A nanobody against a putative quinol monooxygenase

An aspartate on a strand of the target stood out at this site, offering its carboxylate beside a stretch of accessible backbone, with leucines and charged helical residues nearby. The target was a putative quinol monooxygenase from Streptosporangiales, and the binder was a nanobody. None of these binders was made or assayed, so every structure and binding effect here is a prediction.

Target sequence: MLIVIGTGRPLPERREEFLRAAQAMAEATRGDAGCLSYGFLGSIDDDTVVSLEVWTDRAALDAHLEHPHTRDFLSHAARLTDGTSDLAVYDAHRTDHPAQSADAG

Starting nanobody, numbered sequentially along the chain: QVQLVESGGGLVQAGGSLRLSCAASGSISDFNILGWYRQAPGKQRELVAAIIMDVVIIYADSVKGRFTLSRDNAKNTVYLQMNSLKPEDTAVYYCNVSRGRQYWGQGTQVTVSS

Structure prediction before any mutation:
């Protein structure tokens, strides 16, 4: 199971447009195979917008990255931010669920 | 900590080509985003091209078909091949890599004369 955290800072004058595009992206992405959770969050401390994503495996994440709605969003969002962005990927399992990763073996 | 050093910038006539290189002081195979940004005087820094998760390459609309992003993991180097250059491509070009945080080079000037 993968957790993906993305960050970006929309230009102040383009923030509303960015948030609409992000909402449409999240709605589309929840239909992607292997998407367990997908959403955007606003930072309390600054103008940063954060994506929080949970994927079943790397193959699901890779397929999502190649999907037309993902490629379109990434290109559009790049024009709406100040050029700062980050992506972090974590291999994870829920600690309140015993032995979940062992079943994949 | 990773240091990035850009090279290959310079003055070129419109229609010409340049190849930018970004040499990293450490392994680039560990970064989730590798790319180039540019900033023209008085403008916001904008994405030019990025490799995401080694799966997809995205390009700004203004450079599609003219620029090619690539990497050589053995040399820890990211490349930007820039063909059919236009005066509008004039900017400082910055190498960027990220994995939980961003690392930036100092930039290399590209000037395209008409």
């Amino acid at each position: 199971m993968l957790i993906v955290i993305g960050t970006g800072r929309p230009l102040p004058e383009r923030r509303e447009e960015f948030l609409r595009a992000a909402q449409a992206m999240a709605e589309a992405t929840r239909g992607d195979a292997g998407c367990l959770s997908y959403g955007f969050l606003g930072s309390i401390d600054d103008d940063t917008v954060v994506s929080l994503e949970v994927w079943t495996d790397r193959a699901a994440l890779d397929a999502h990255l190649e999907h037309p709605h993902t490629r379109d969003f990434l290109s559009h969002a790049a024009r709406l931010t100040d050029g700062t962005s980050d992506l972090a990927v974590y291999d994870a399992h829920r600690t309140d669920h015993p032995a979940q990763s062992a079943d994949a073996g | 900590q990773v240091q990035l050093v850009e090279s290959g910038g310079g003055l070129v006539q419109a229609g010409g080509s340049l190849r930018l290189s970004c040499a990293a002081s450490g392994s680039i195979s560990d970064f989730n985003i590798l790319g180039w940004y540019r900033q023209a005087p008085g403008k916001q820094r904008e994405l030019v091209a990025a490799i995401i998760m080694d799966v997809v390459i995205i390009y700004a609309d203004s450079v599609k078909g003219r620029f090619t992003l690539s990497r050589d993991n053995a040399k820890n180097t990211v490349y930007l091949q820039m063909n059919s250059l236009k005066p509008e491509d004039t900017a400082v070009y910055y190498c960027n890599v990220s994995r939980g945080r961003q690392y930036w080079g100092q930039g290399t000037q590209v000037t395209v004369s008409s």

In the starting model, CDR3 hydrogen-bonded to that aspartate, target D86, while CDR1 lay against the same strand and CDR2 met the helical face around target L65 and L74. Each mutant was built on the best design so far, the baseline, and compared with it.

In terms of predicted binding, I57T was neither a gain nor a loss. This CDR2 residue only grazed target R71, as either isoleucine or threonine, which probably explains why a smaller, more polar side chain made little difference. The baseline kept I57.

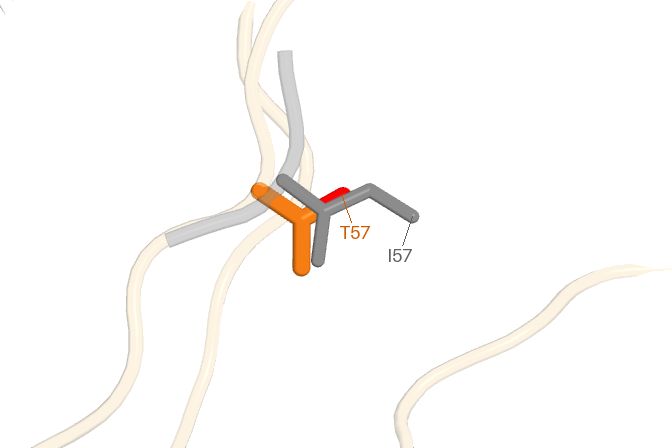
The I57T swap, with no target residue near enough to draw; close-ups show old side chains in gray, new ones in orange and target residues in blue. In every panel, a dashed line is a polar contact in that particular model; some don't hold up in repeat predictions, and the text doesn't count them.

Grafting S98R onto the baseline loosened its predicted grip. In CDR3, S98 had hydrogen-bonded to target D86, and with arginine the complex could not be modelled reliably. Arginine beside an aspartate sounds attractive, but a long side chain may not fit where a short hydroxyl already reaches. Serine stayed.

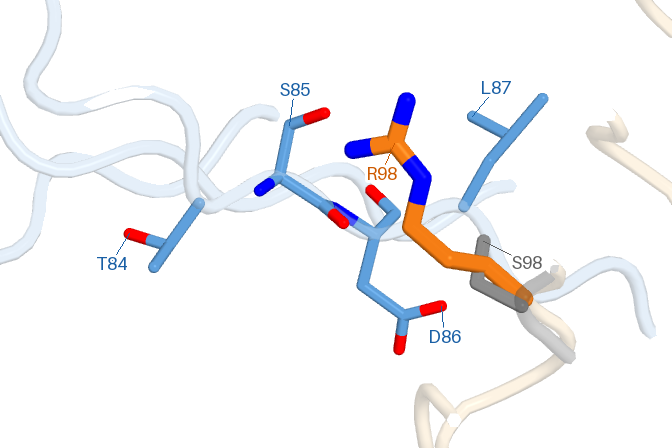
S98R laid onto the earlier design's pose, beside target T84, S85, D86 and L87.

Relative to the baseline, I33L made a poorer binder in the calculations. CDR1 residue I33 had rested against target D86 and L87, whereas the leucine mutant found no dependable placement. The two side chains are isomers, so branching close to the backbone may matter here. I33 was retained.

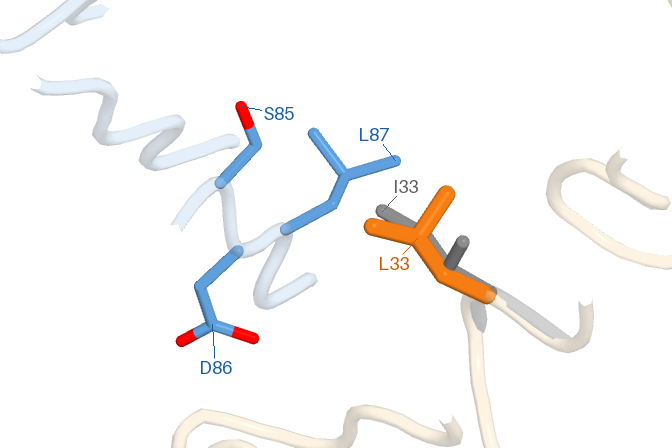
I33L beside target S85, D86 and L87.

If tested, I52Y would be expected to come out ahead of the baseline. Isoleucine at this CDR2 position had only brushed target L65, L74 and L87. Tyrosine settled against L74, and binder I58 gained contact with target R71 and S75. The ring seemed to fill space that isoleucine had left open, and Y52 was carried forward.

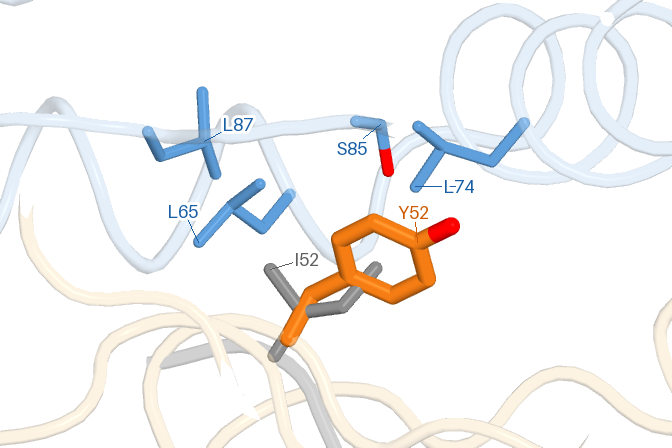
I52Y among target L65, L74, S85 and L87.

The calculations indicated that V55I was about neutral toward complex formation. Both residues lay against target D62, L65 and E66, a largely acidic patch with little obvious use for more hydrocarbon. Binder Q102 gained a hydrogen bond to the target T84 backbone, while binder M53 lost its backbone bond to target R58. Valine remained.

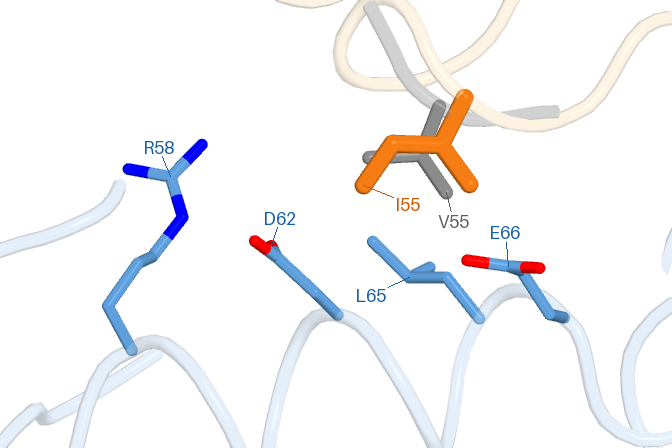
V55I beside target R58, D62, L65 and E66.

Checked in silico, M53W looked like a major downgrade. The methionine had bonded to target R58 through its backbone and laid its side chain against target L65 and V89. Tryptophan gave no trustworthy complex, plausibly because its rigid rings were too bulky for this hydrophobic recess. It was dropped.

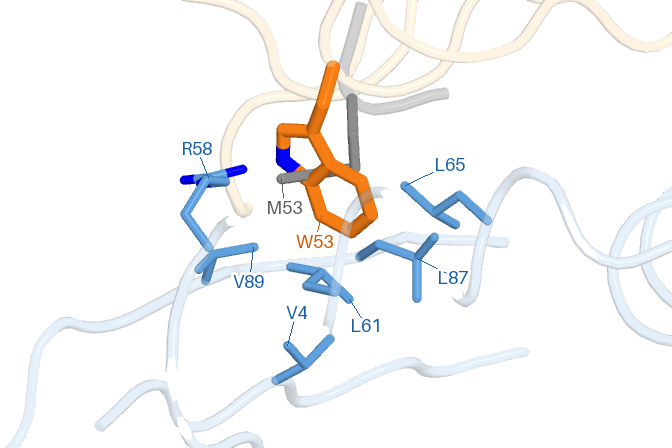
M53W among target V4, R58, L61, L65, L87 and V89.

For predicted binding, S98L/G100R was a long step backward. Both original CDR3 residues had hydrogen-bonded to target D86, G100 through its backbone, and the double mutant could not be placed with confidence. Losing the hydroxyl or the glycine's freedom to turn could each have hurt, but the effects could not be separated. Neither swap was kept.

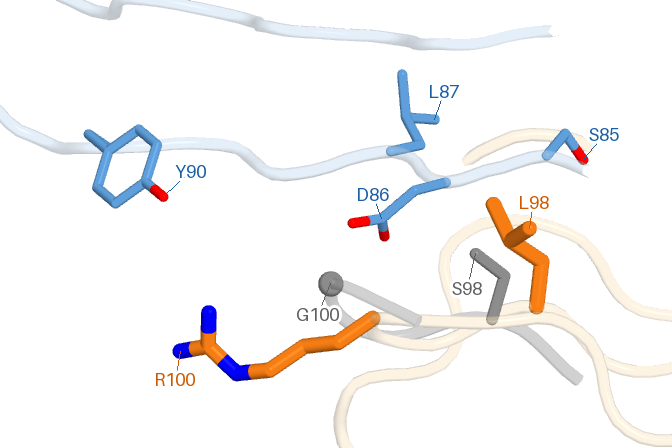
S98L/G100R near target S85, D86, L87 and Y90.

Putting Y52F into the baseline weakened its modelled hold on the target. Phenylalanine still met target L74, but binder I58 lost contact with target R71. The tyrosine hydroxyl therefore seemed to contribute, although no hydrogen bond to the target was seen that would explain how. Tyrosine stayed.

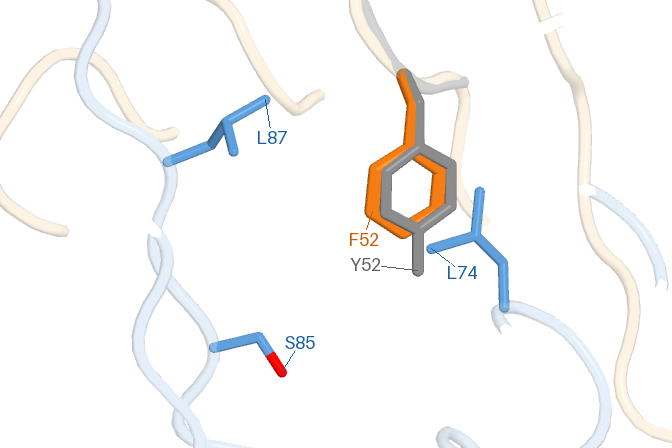
Y52F beside target L74, S85 and L87.

Compared with the baseline, Y52L made a far poorer predicted binder. Where tyrosine had leaned on target L74, leucine left no convincing bound arrangement. Together with the original isoleucine, this suggested that a branched aliphatic side chain could not stand in for the ring. The swap was discarded.

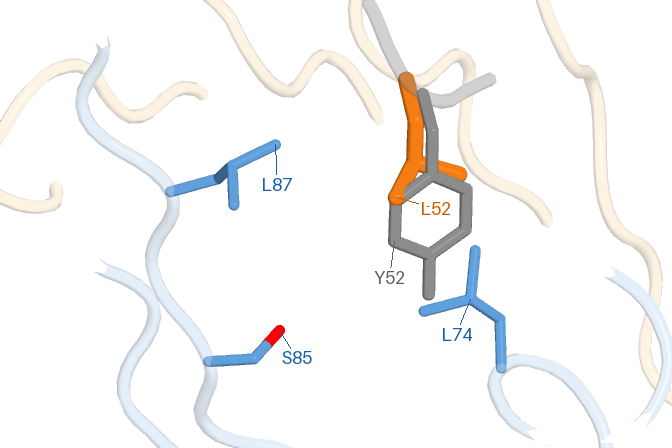
Y52L beside target L74, S85 and L87.

In a test, I58V/R99L would be expected to fall behind the baseline. The shorter valine in CDR2 kept target L74 and S75 but no longer reached R71. In CDR3, R99 had only skimmed target D86, leucine made no lasting contact, and neighbouring G100 lost its backbone bond to D86. Either swap could have been responsible, and both were dropped.

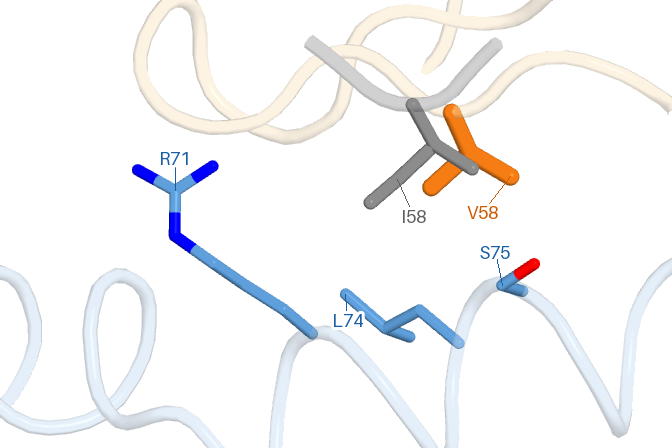
I58V beside target R71, L74 and S75.

The calculations indicated that M53L favored complex formation. Leucine preserved the backbone bond to target R58 and the contacts with L65 and V89, and also engaged target L61 and L87. Its compact fork apparently filled the recess better than methionine's unbranched chain. L53 joined Y52 in the baseline.

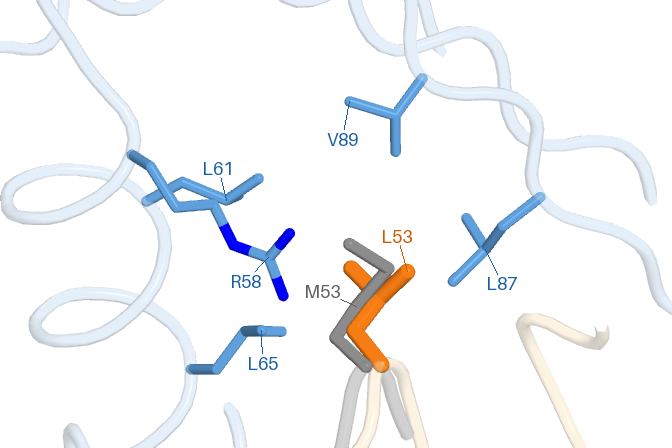
M53L among target R58, L61, L65, L87 and V89.

Examined in silico, V55R/Q102P looked like an upgrade. R55 kept valine's contacts and added salt bridges to target D62 and E66, matching the charge of that patch. In CDR3, proline stayed against target T84 but gave up glutamine's hydrogen bonds to the T84 and S85 backbone. Binder V56 picked up target L65, while L53 lost R58 and V89. The salt bridges were an appealing explanation, but neither swap was tried alone. Both were carried forward.

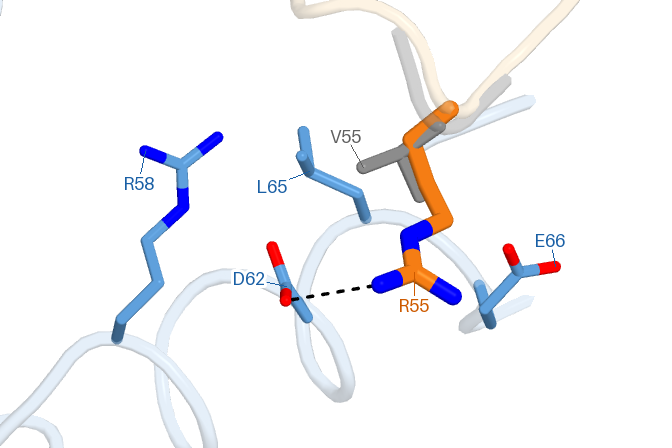
V55R beside target R58, D62, L65 and E66.

In terms of computed binding, Y52W was a large step backward. Tryptophan kept target L74 and reached S85 and L87, and binder L53, S98 and R101 gained interactions too. However, S98 no longer nestled against target D86, and binder P102 left target T84. The larger ring may have displaced CDR3, though the contacts alone did not explain so large a loss. Y52 was kept.

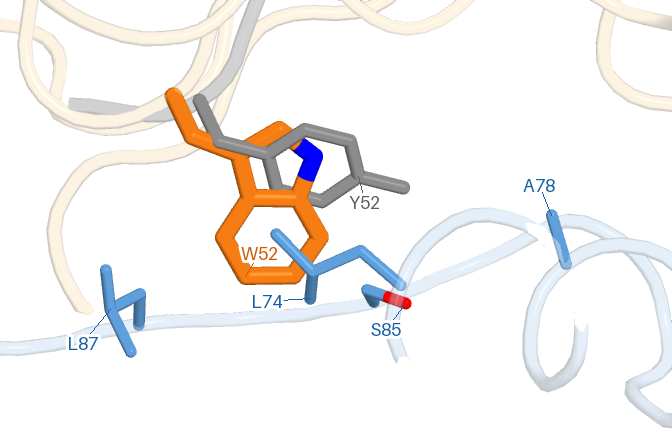
Y52W among target L74, A78, S85 and L87.

Grafting P102G onto the baseline loosened its predicted grip. Glycine traded proline's contact with target T84 for a backbone hydrogen bond to D86, and binder I33 lost touch with target S85. The new bond presumably did not repay the lost packing and added loop flexibility, so proline stayed.

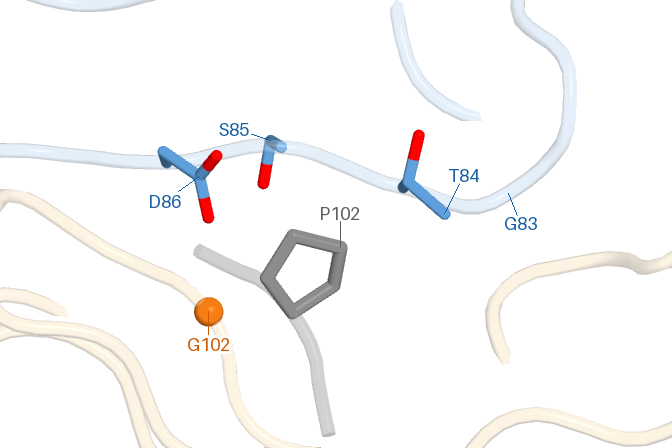
P102G beside target G83, T84, S85 and D86.

Relative to the baseline, R55K/P102W made a poorer binder in the models. Lysine kept the salt bridge to target E66 but not the one to D62. Tryptophan lay against target T84 and bonded to its backbone, and framework R45 gained a salt bridge to target D82. Arginine's broad guanidinium may span the two acids better, but the tryptophan could equally have been at fault. Neither swap was adopted.

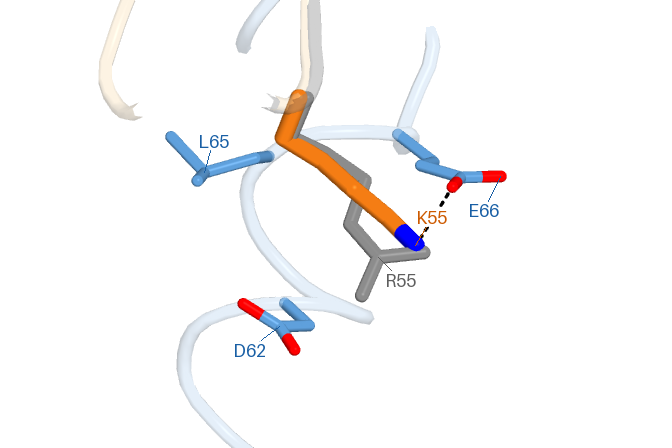
R55K beside target D62, L65 and E66.

If tested, L53V/V56F would be predicted to finish far behind the baseline. Binder L53 had touched target L65 and L87, and V56 had touched L65 and R71, but the mutant yielded no reliable complex. Valine may have underfilled the recess, or phenylalanine crowded the helix. Both were set aside.

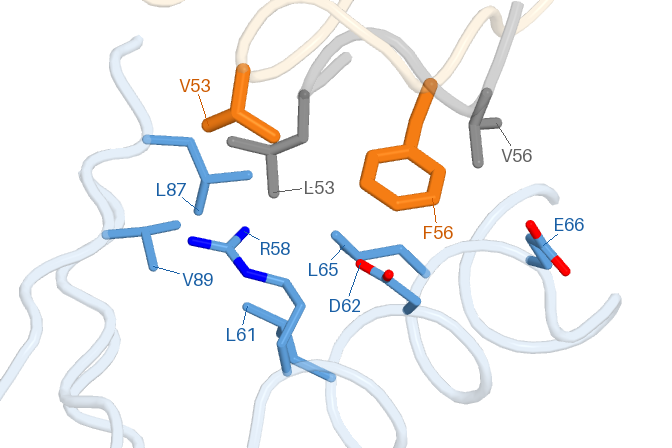
L53V/V56F among target R58, L61, D62, L65, E66, L87 and V89.

The calculations indicated that L53P strongly disfavored complex formation. Leucine's contacts with target L65 and L87 gave way to a model too uncertain to interpret. Proline has less reach and restricts the backbone, so it may have both emptied the recess and bent CDR2. Leucine remained.

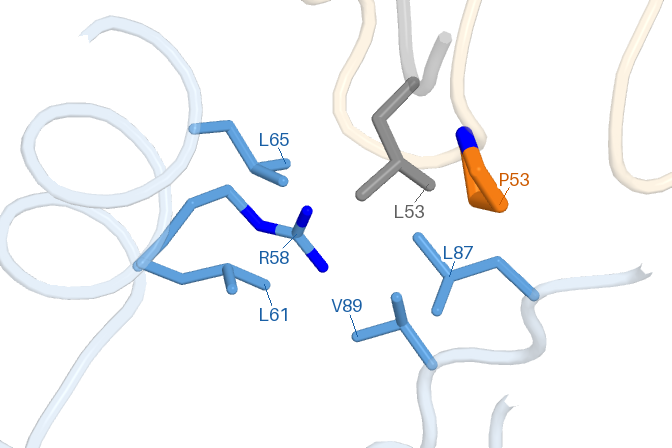
L53P among target R58, L61, L65, L87 and V89.

The best design overall carried I52Y/M53L/V55R/Q102P. It was predicted to bind far better than the starting nanobody, although its modelled interface was only moderately certain.

Final sequence: QVQLVESGGGLVQAGGSLRLSCAASGSISDFNILGWYRQAPGKQRELVAAIYLDRVIIYADSVKGRFTLSRDNAKNTVYLQMNSLKPEDTAVYYCNVSRGRPYWGQGTQVTVSS

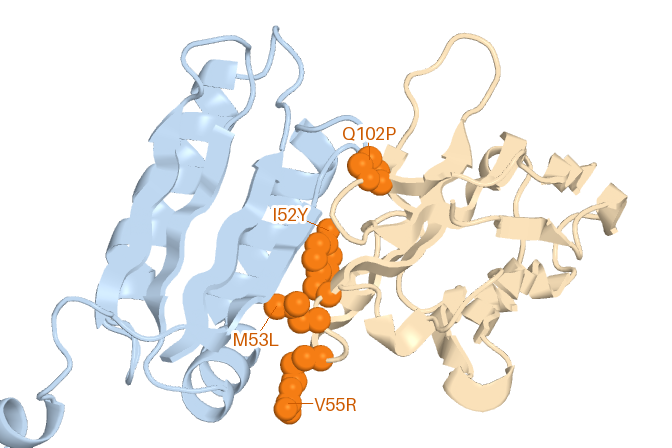
The whole final complex, with the target pale blue, the binder pale orange and the side chains that differ from the start as orange spheres.

On the helical face, the predictions favor a closely fitted CDR2: tyrosine at binder position 52 against target L74, leucine at 53 against L65 and L87, and arginine at 55 across D62 and E66. Binder V56 and I58 complete that surface, while position 57 tolerates threonine. Along the strand, they favor N32 bonded to the target L87 backbone, isoleucine at 33, small S98 and G100 bonded to target D86, and proline at 102 against T84. The evidence for positions 56, 58 and 100, and for arginine at 55, comes only from paired swaps.

The predictions argue against tryptophan at 52 or 53, phenylalanine or leucine in place of Y52, proline at 53, leucine at 33, glycine at 102 and larger side chains at 98. Across this site, they favor side chains of the right size and shape over ones that simply touch more of the target.